# Side-chain substitutions in a minibinder against an AbiEii/AbiGii toxin family protein

The target is a nucleotidyl transferase of the AbiEii/AbiGii toxin family, possibly a single domain of it: MQPIGEFLTGYRLKLANLQDFVLGIIYDKIDPTALLYGDTAIWRCYGGQRFSEDIDIYMRNNLLEEFINLLPKYGLKLTWRNNEFPSNVRIDNRDTSLLLESKEGNAESIIKPYFRVDGSPMTIGVLSPTELLTRKIEAYNGRRLIRDIYDIYILTRFLDPNDYTVKTRLSGFLNDISEPFDEGILSSLIYSGNSNLNFSIMLEYIKRWLDEI

The starting design is a 69-residue minibinder: VFDLLDDDYEFTDEDFFKVRKFFKDHGGDGFAEEIHRLFRENPDDPAALNKALKKLFRKFLKALRRLRR

Computed backbone of the complex, before any changes:
């Protein structure tokens, strides 16, 4: 597979490099047990081919504070943070800004390579594909965005269609599924050359993968 | 609810977070990227930033109505 950096330019490349830098600090210096989740986990750890801007991570609040205190040492600046749970912070370098959401808590996780912009791996904790699937089903049911179907479609590569939990959750989801509000933007989200992917194609694939059609 | 449309309202960092999240949650990924770029390119001109953000927000609301009809 080609390095992610070959598909990114400008703003997206600058932000992806900042993600690598920030996660590198967290996992090397602060919390090697942190758990990446959300869209960036699917992109970097599960072979997704759509750009994602934000970091969503499980880490302890005291370690988040330690990370924030270290930012100036690495030429980074905290430029905003909220006063609510979950914690959200904005981290700047010279080129761009990154939003990071941090929670405390537990979720089913596995160890996977995170692929940097240059293609080099970093071994990290990430939510399991079953846990990410569950969250993407909930997200789609709440907002009906094409990117959530794309992420479910990508996650099937790491799931067993015969697993009872997977089959039960996806069968229920597919039985009541409605069309996305935003199908037309899918081609602008995916950078790796498949201009023919759409809702119908992905839905049919997932149904066949489950042996339901 | 849309106090951001008032000509004299000045965007805060909290508004940036909330508006960007709203765009991403409603299929406005490209709009969210544009907000991010505007904050980085116009950090010292709040009036110009505010005007550009209001224009972008109006454009997105129009697009959203077409999607949700």

The site on the target includes strand residues W80, R90, D92, T96 and L99, the loop bearing F51, E53 and D54, and helical residues Y11, R12, R143 and R147. All structures and effects here come from computational prediction, with nothing measured. Each mutant is compared with the parent sequence, meaning the best design so far. Substitutions always refer to the binder.

1. Problem: A colleague expects E33W to bind more poorly than the parent sequence. Do the predictions agree? Solution: Yes, predicted binding is weaker. In the binder's second helix, E33 rests against target Y11 and forms a salt bridge with R12. Tryptophan cannot supply that charge pairing, but the mutant has no reliable modelled placement, so its contacts are unknown.

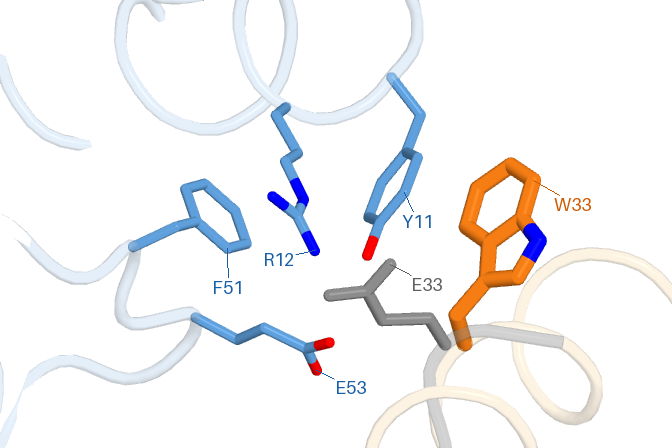
E33W with target Y11, R12, F51 and E53, showing the old side chain in gray, the new one in orange and target residues in blue. In every panel, a dashed line is a polar contact in that particular model; a bond that most other predictions lack is treated as absent in the text.

2. Problem: How does P43R alter recognition of the target? Solution: Predicted recognition improves. The binder's loop proline makes no consistent contact, whereas arginine reaches target D92 and forms a salt bridge. That pairing probably explains the gain, although other contacts shift too, and binder E33 loses its bridge to target R12 in this model. P43R is carried forward.

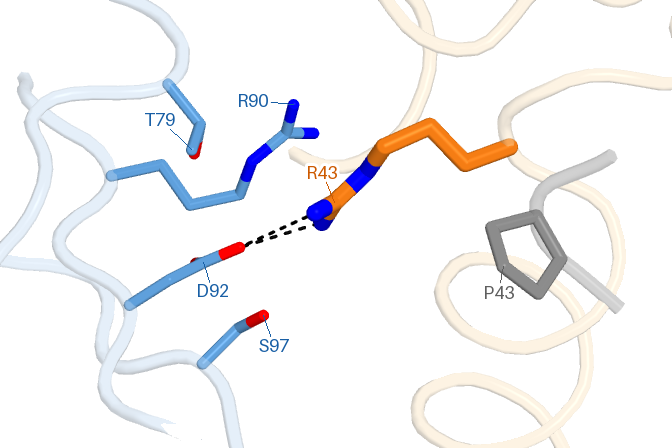
P43R with target T79, R90, D92 and S97.

3. Problem: Is R40V predicted to enhance affinity, reduce it or leave it alone? Solution: It enhances predicted affinity greatly. R40, in the binder's second helix, pairs with target D92 and hydrogen bonds to the backbone from N93 to T96. Valine simply sits against T96. Giving up so much may help because binder R43 now also pairs with D92, and the two arginines could crowd and repel each other. R40V joins the parent sequence.

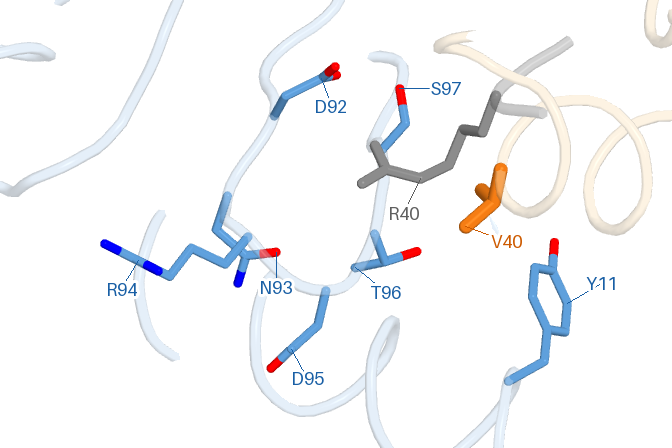
R40V with target Y11 and the stretch from D92 to S97.

4. Problem: True or false: D13W would boost affinity for the target. Solution: False; predicted affinity falls sharply. D13, in the binder's first helix, lies against target W80 and forms a salt bridge with R90. Tryptophan touches both but cannot balance the arginine's charge, and binder F39 loses contact with target R90 and S97. The charge pair seems worth more than added aromatic surface.

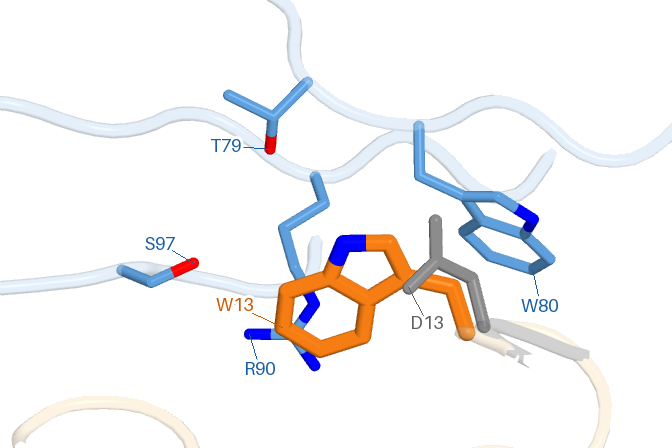
D13W with target T79, W80, R90 and S97.

5. Problem: Does R20V outperform the parent sequence at binding? Solution: No, it is predicted to underperform badly. From the binder's first helix, R20 forms salt bridges with target E53 and D54. Valine is short and uncharged, a poor match for this acidic loop. The modelled complex is too uncertain to show what it does instead.

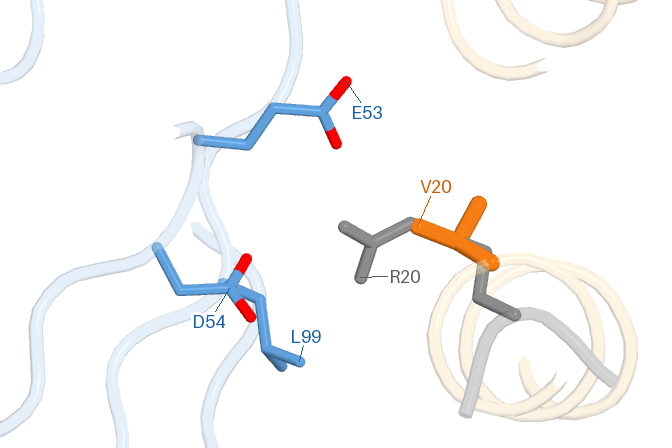
R20V with target E53, D54 and L99.

6. Problem: Should R20Y be considered a downgrade? Solution: Yes, a large one in predicted binding. Tyrosine hydrogen bonds to target D54 and lies against D54 and L99, but the arginine's salt bridges are gone. Binder K24 switches from target D54 to E53, and binder D13 loses its pairing with target R90. Taken with valine, this suggests that position 20 needs positive charge.

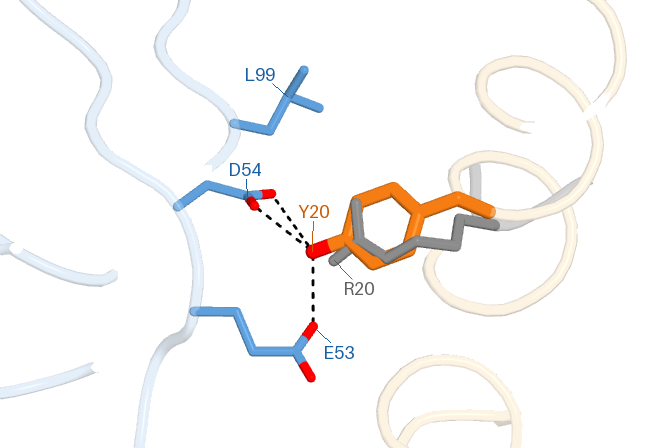
R20Y with target E53, D54 and L99.

7. Problem: Is my colleague right to suspect that H36Q weakens binding? Solution: No, predicted binding is comparable. In the binder's second helix, H36 touches target Y11 and E53 and hydrogen bonds to Y11 and the S97 backbone. Glutamine, also polar and of similar reach, keeps all of this except the hydrogen bond to Y11, which therefore looks dispensable. The parent sequence keeps H36.

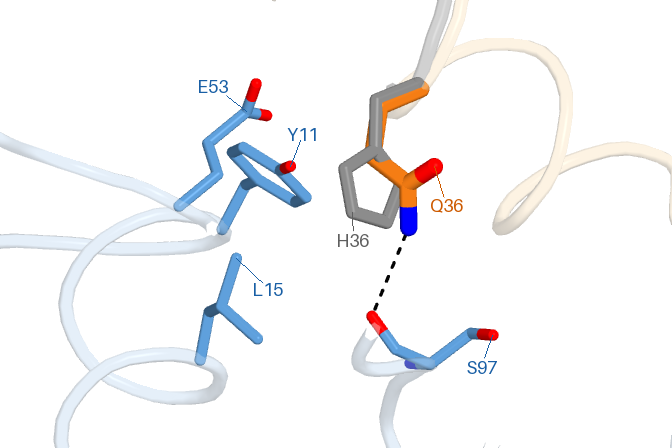
H36Q with target Y11, L15, E53 and S97.

8. Problem: What does E33Q do to recognition? Solution: Predicted recognition becomes much worse. In the current parent sequence, E33 again has its salt bridge to target R12. Glutamine reduces this to a hydrogen bond, while touching Y11, F51 and E53. Since the two side chains are nearly the same shape, the missing negative charge is the likely cause.

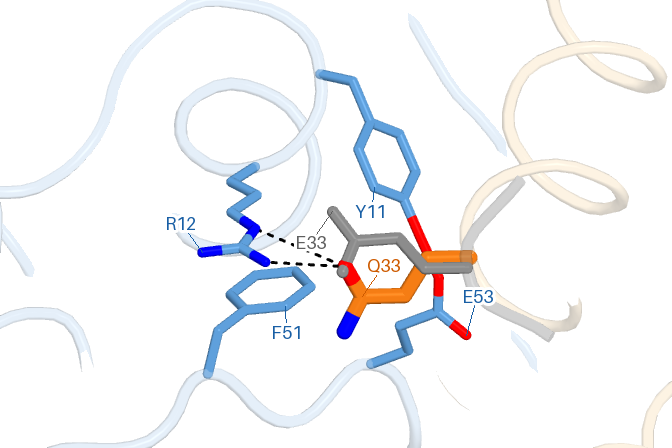
E33Q with target Y11, R12, F51 and E53.

9. Problem: Classify D25N as affinity-enhancing, affinity-reducing or neutral. Solution: It is predicted to be neutral. D25, in the binder's first helix, forms a salt bridge with target R143, and asparagine replaces this with a hydrogen bond. Unlike at position 33, a neutral polar partner appears sufficient. The parent sequence retains D25.

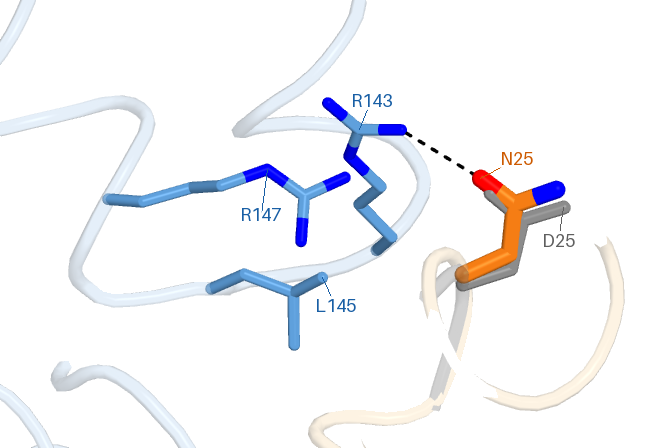
D25N with target R143, L145 and R147.

10. Problem: True or false: H26N would raise affinity. Solution: True, predicted affinity goes up. Position 26 lies in a binder loop, where histidine and asparagine alike only graze target L145, so the contacts do not explain the gain. Asparagine often suits turns and might favor the loop's shape, but that is conjecture. H26N is carried forward.

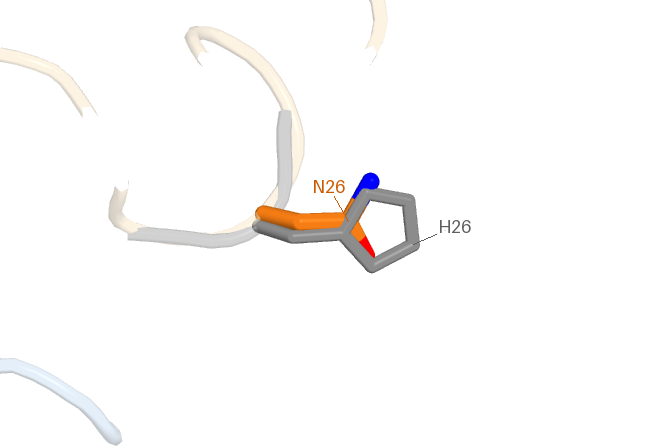
H26N, with no target residue near enough to be drawn.

11. Problem: Does E33W outperform the updated parent sequence? Solution: No, its predicted binding is far weaker. This time the model places the tryptophan, against target Y11, R12, F51, E53 and L189. The broader contact apparently cannot repay the lost salt bridge to R12. Binder R43 also loses its backbone hydrogen bonds to target N93 and T96.

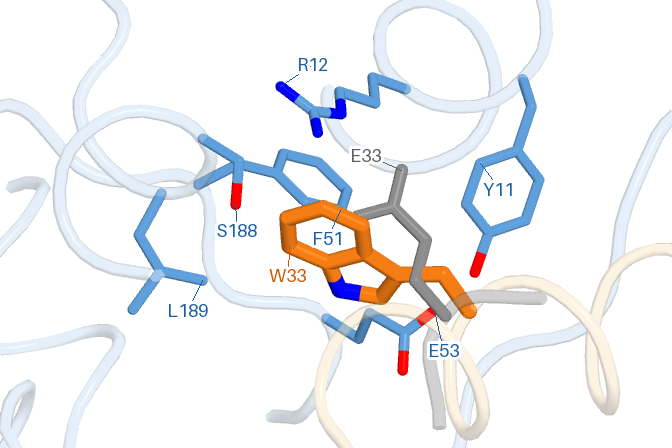
E33W with target Y11, R12, F51, E53, S188 and L189.

12. Problem: Would E33L count as a downgrade? Solution: Yes, a steep one in the prediction. Leucine nestles against target Y11, R12 and E53, with a backbone hydrogen bond to E53. It removes the binder glutamate's potential repulsion with target E53, but also the attraction to R12, which seems to matter more.

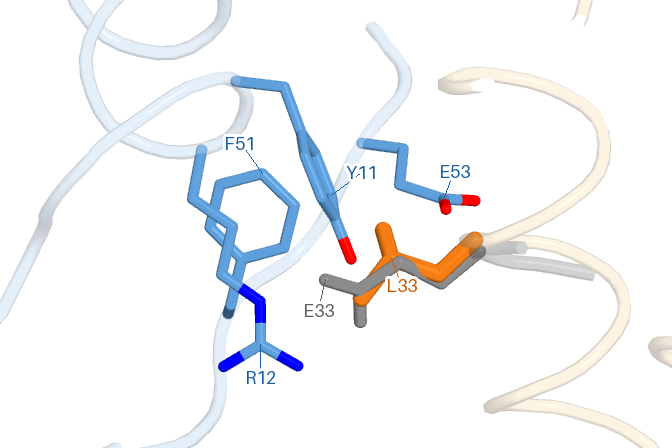
E33L with target Y11, R12, F51 and E53.

13. Problem: My colleague thinks R20Y binds more poorly than the parent sequence now that N26 is present. Is that so? Solution: Yes, predicted binding is far poorer. Tyrosine again trades the salt bridges to target E53 and D54 for a hydrogen bond to D54 and contact with L99. Binder D13 keeps its bridge to target R90 this time, which points to the lost charge at position 20 as the main problem.

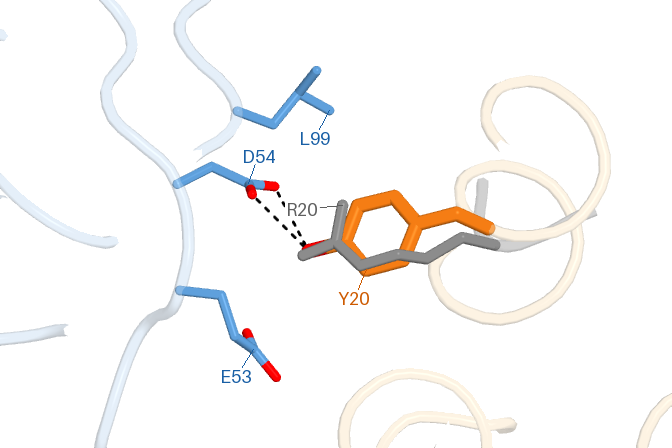
R20Y with target E53, D54 and L99.

14. Problem: How does E33I change the way the binder recognises the target? Solution: Predicted recognition worsens greatly. The branched isoleucine touches only target Y11, giving up the glutamate's bridge to R12 and its contact with F51 and E53. Every replacement tried here lacks negative charge, the simplest explanation for their shared decline.

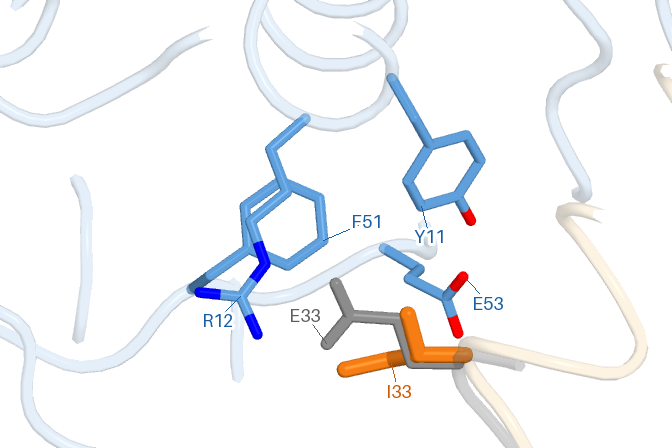
E33I with target Y11, R12, F51 and E53.

15. Problem: Is A32V affinity-enhancing, affinity-reducing or neutral? Solution: It is predicted to reduce affinity strongly. A32, in the binder's second helix, only brushes target E53, and valine does no more. Nearby, binder D29 stops leaning on target R147, and binder E33 leaves target F51. Added bulk may displace these neighbors, and valine also suits helices less well than alanine.

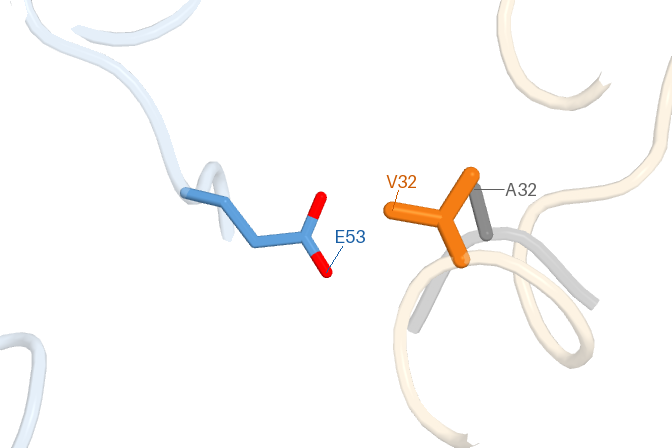
A32V with target E53.

16. Problem: True or false: D25N would boost affinity in the parent sequence carrying N26. Solution: False; predicted affinity stays about level. The salt bridge to target R143 again becomes a hydrogen bond, supporting the idea that charge is optional at this position. D25 stays.

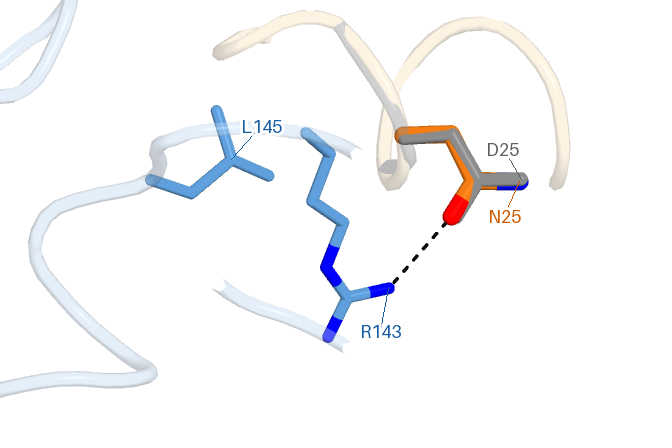
D25N with target R143 and L145.

17. Problem: Does A32L bind better than the parent sequence? Solution: No, it is predicted to underperform. Leucine makes only glancing contact with target Y11 and E53, while binder E33 loses its bridge to target R12 and its contact with F51. Extra bulk again seems to disturb the neighbors. The penalty is smaller than for valine, perhaps because leucine is more at home in a helix.

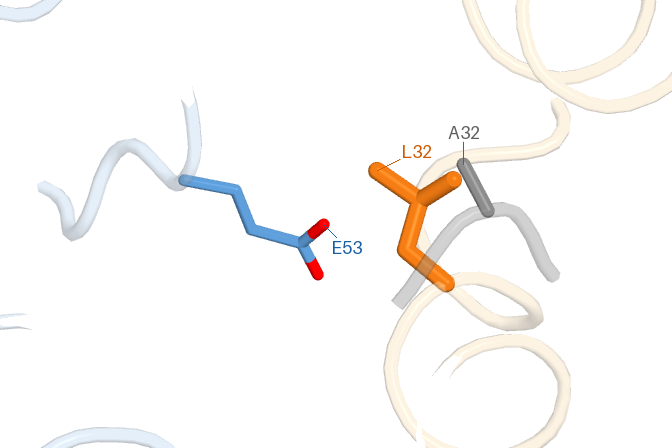
A32L with target E53.

18. Problem: Should we regard R43A as a downgrade? Solution: Yes, predicted binding drops a long way. The binder's loop arginine pairs with target D92, lies along T96 and hydrogen bonds to the backbone of N93, R94 and T96. Alanine holds no lasting contact, and binder H36 also loses its hydrogen bond to the target S97 backbone. R43 appears to anchor this end of the interface.

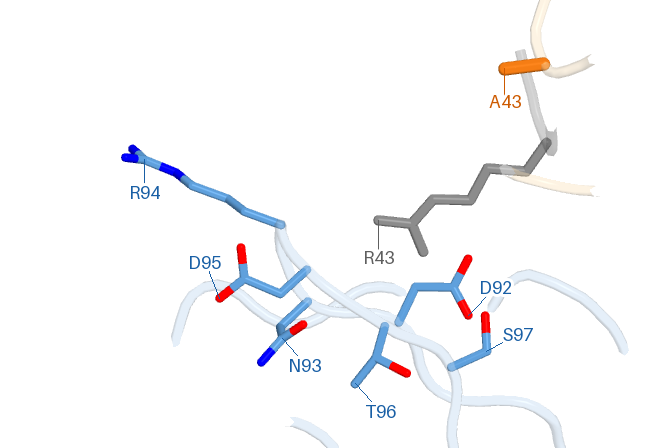
R43A with target residues D92 through S97.

The best design carries H26N+R40V+P43R. Its modelled interface is confident, and its predicted binding is far better than that of the starting design: VFDLLDDDYEFTDEDFFKVRKFFKDNGGDGFAEEIHRLFVENRDDPAALNKALKKLFRKFLKALRRLRR

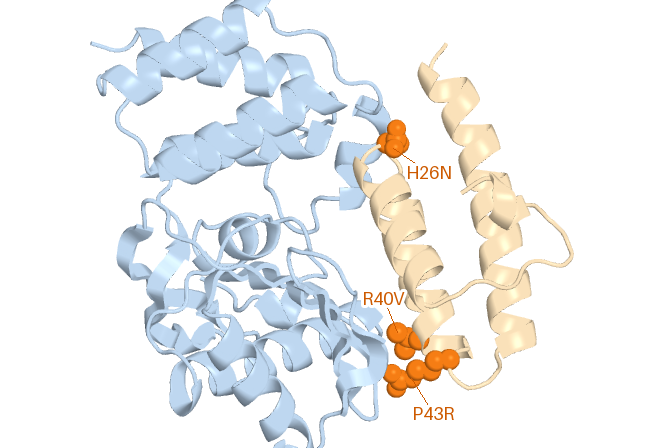
The whole final complex, with the target in pale blue, the binder in pale orange and side chains that differ from the start as orange spheres.

For this target, the predictions favor well-placed complementary charges. The binder needs arginine at 20 for target E53 and D54, and arginine at 43 for target D92 and the adjoining backbone. It needs acidic side chains at 13 and 33, facing target R90 and R12. Binder F17 against target W80 and L99, K24 at target D54, and D29 at target R147 also contribute contacts, though these positions are untested.

With R43 present, the models prefer a compact valine at 40 to another arginine. They also favor alanine at 32 and, for unclear reasons, asparagine at 26. Positions 25 and 36 tolerate the neutral amides tried there. The changes to avoid are added bulk at 32 and uncharged replacements at 13, 20, 33 or 43, even when the new side chain touches more of the target.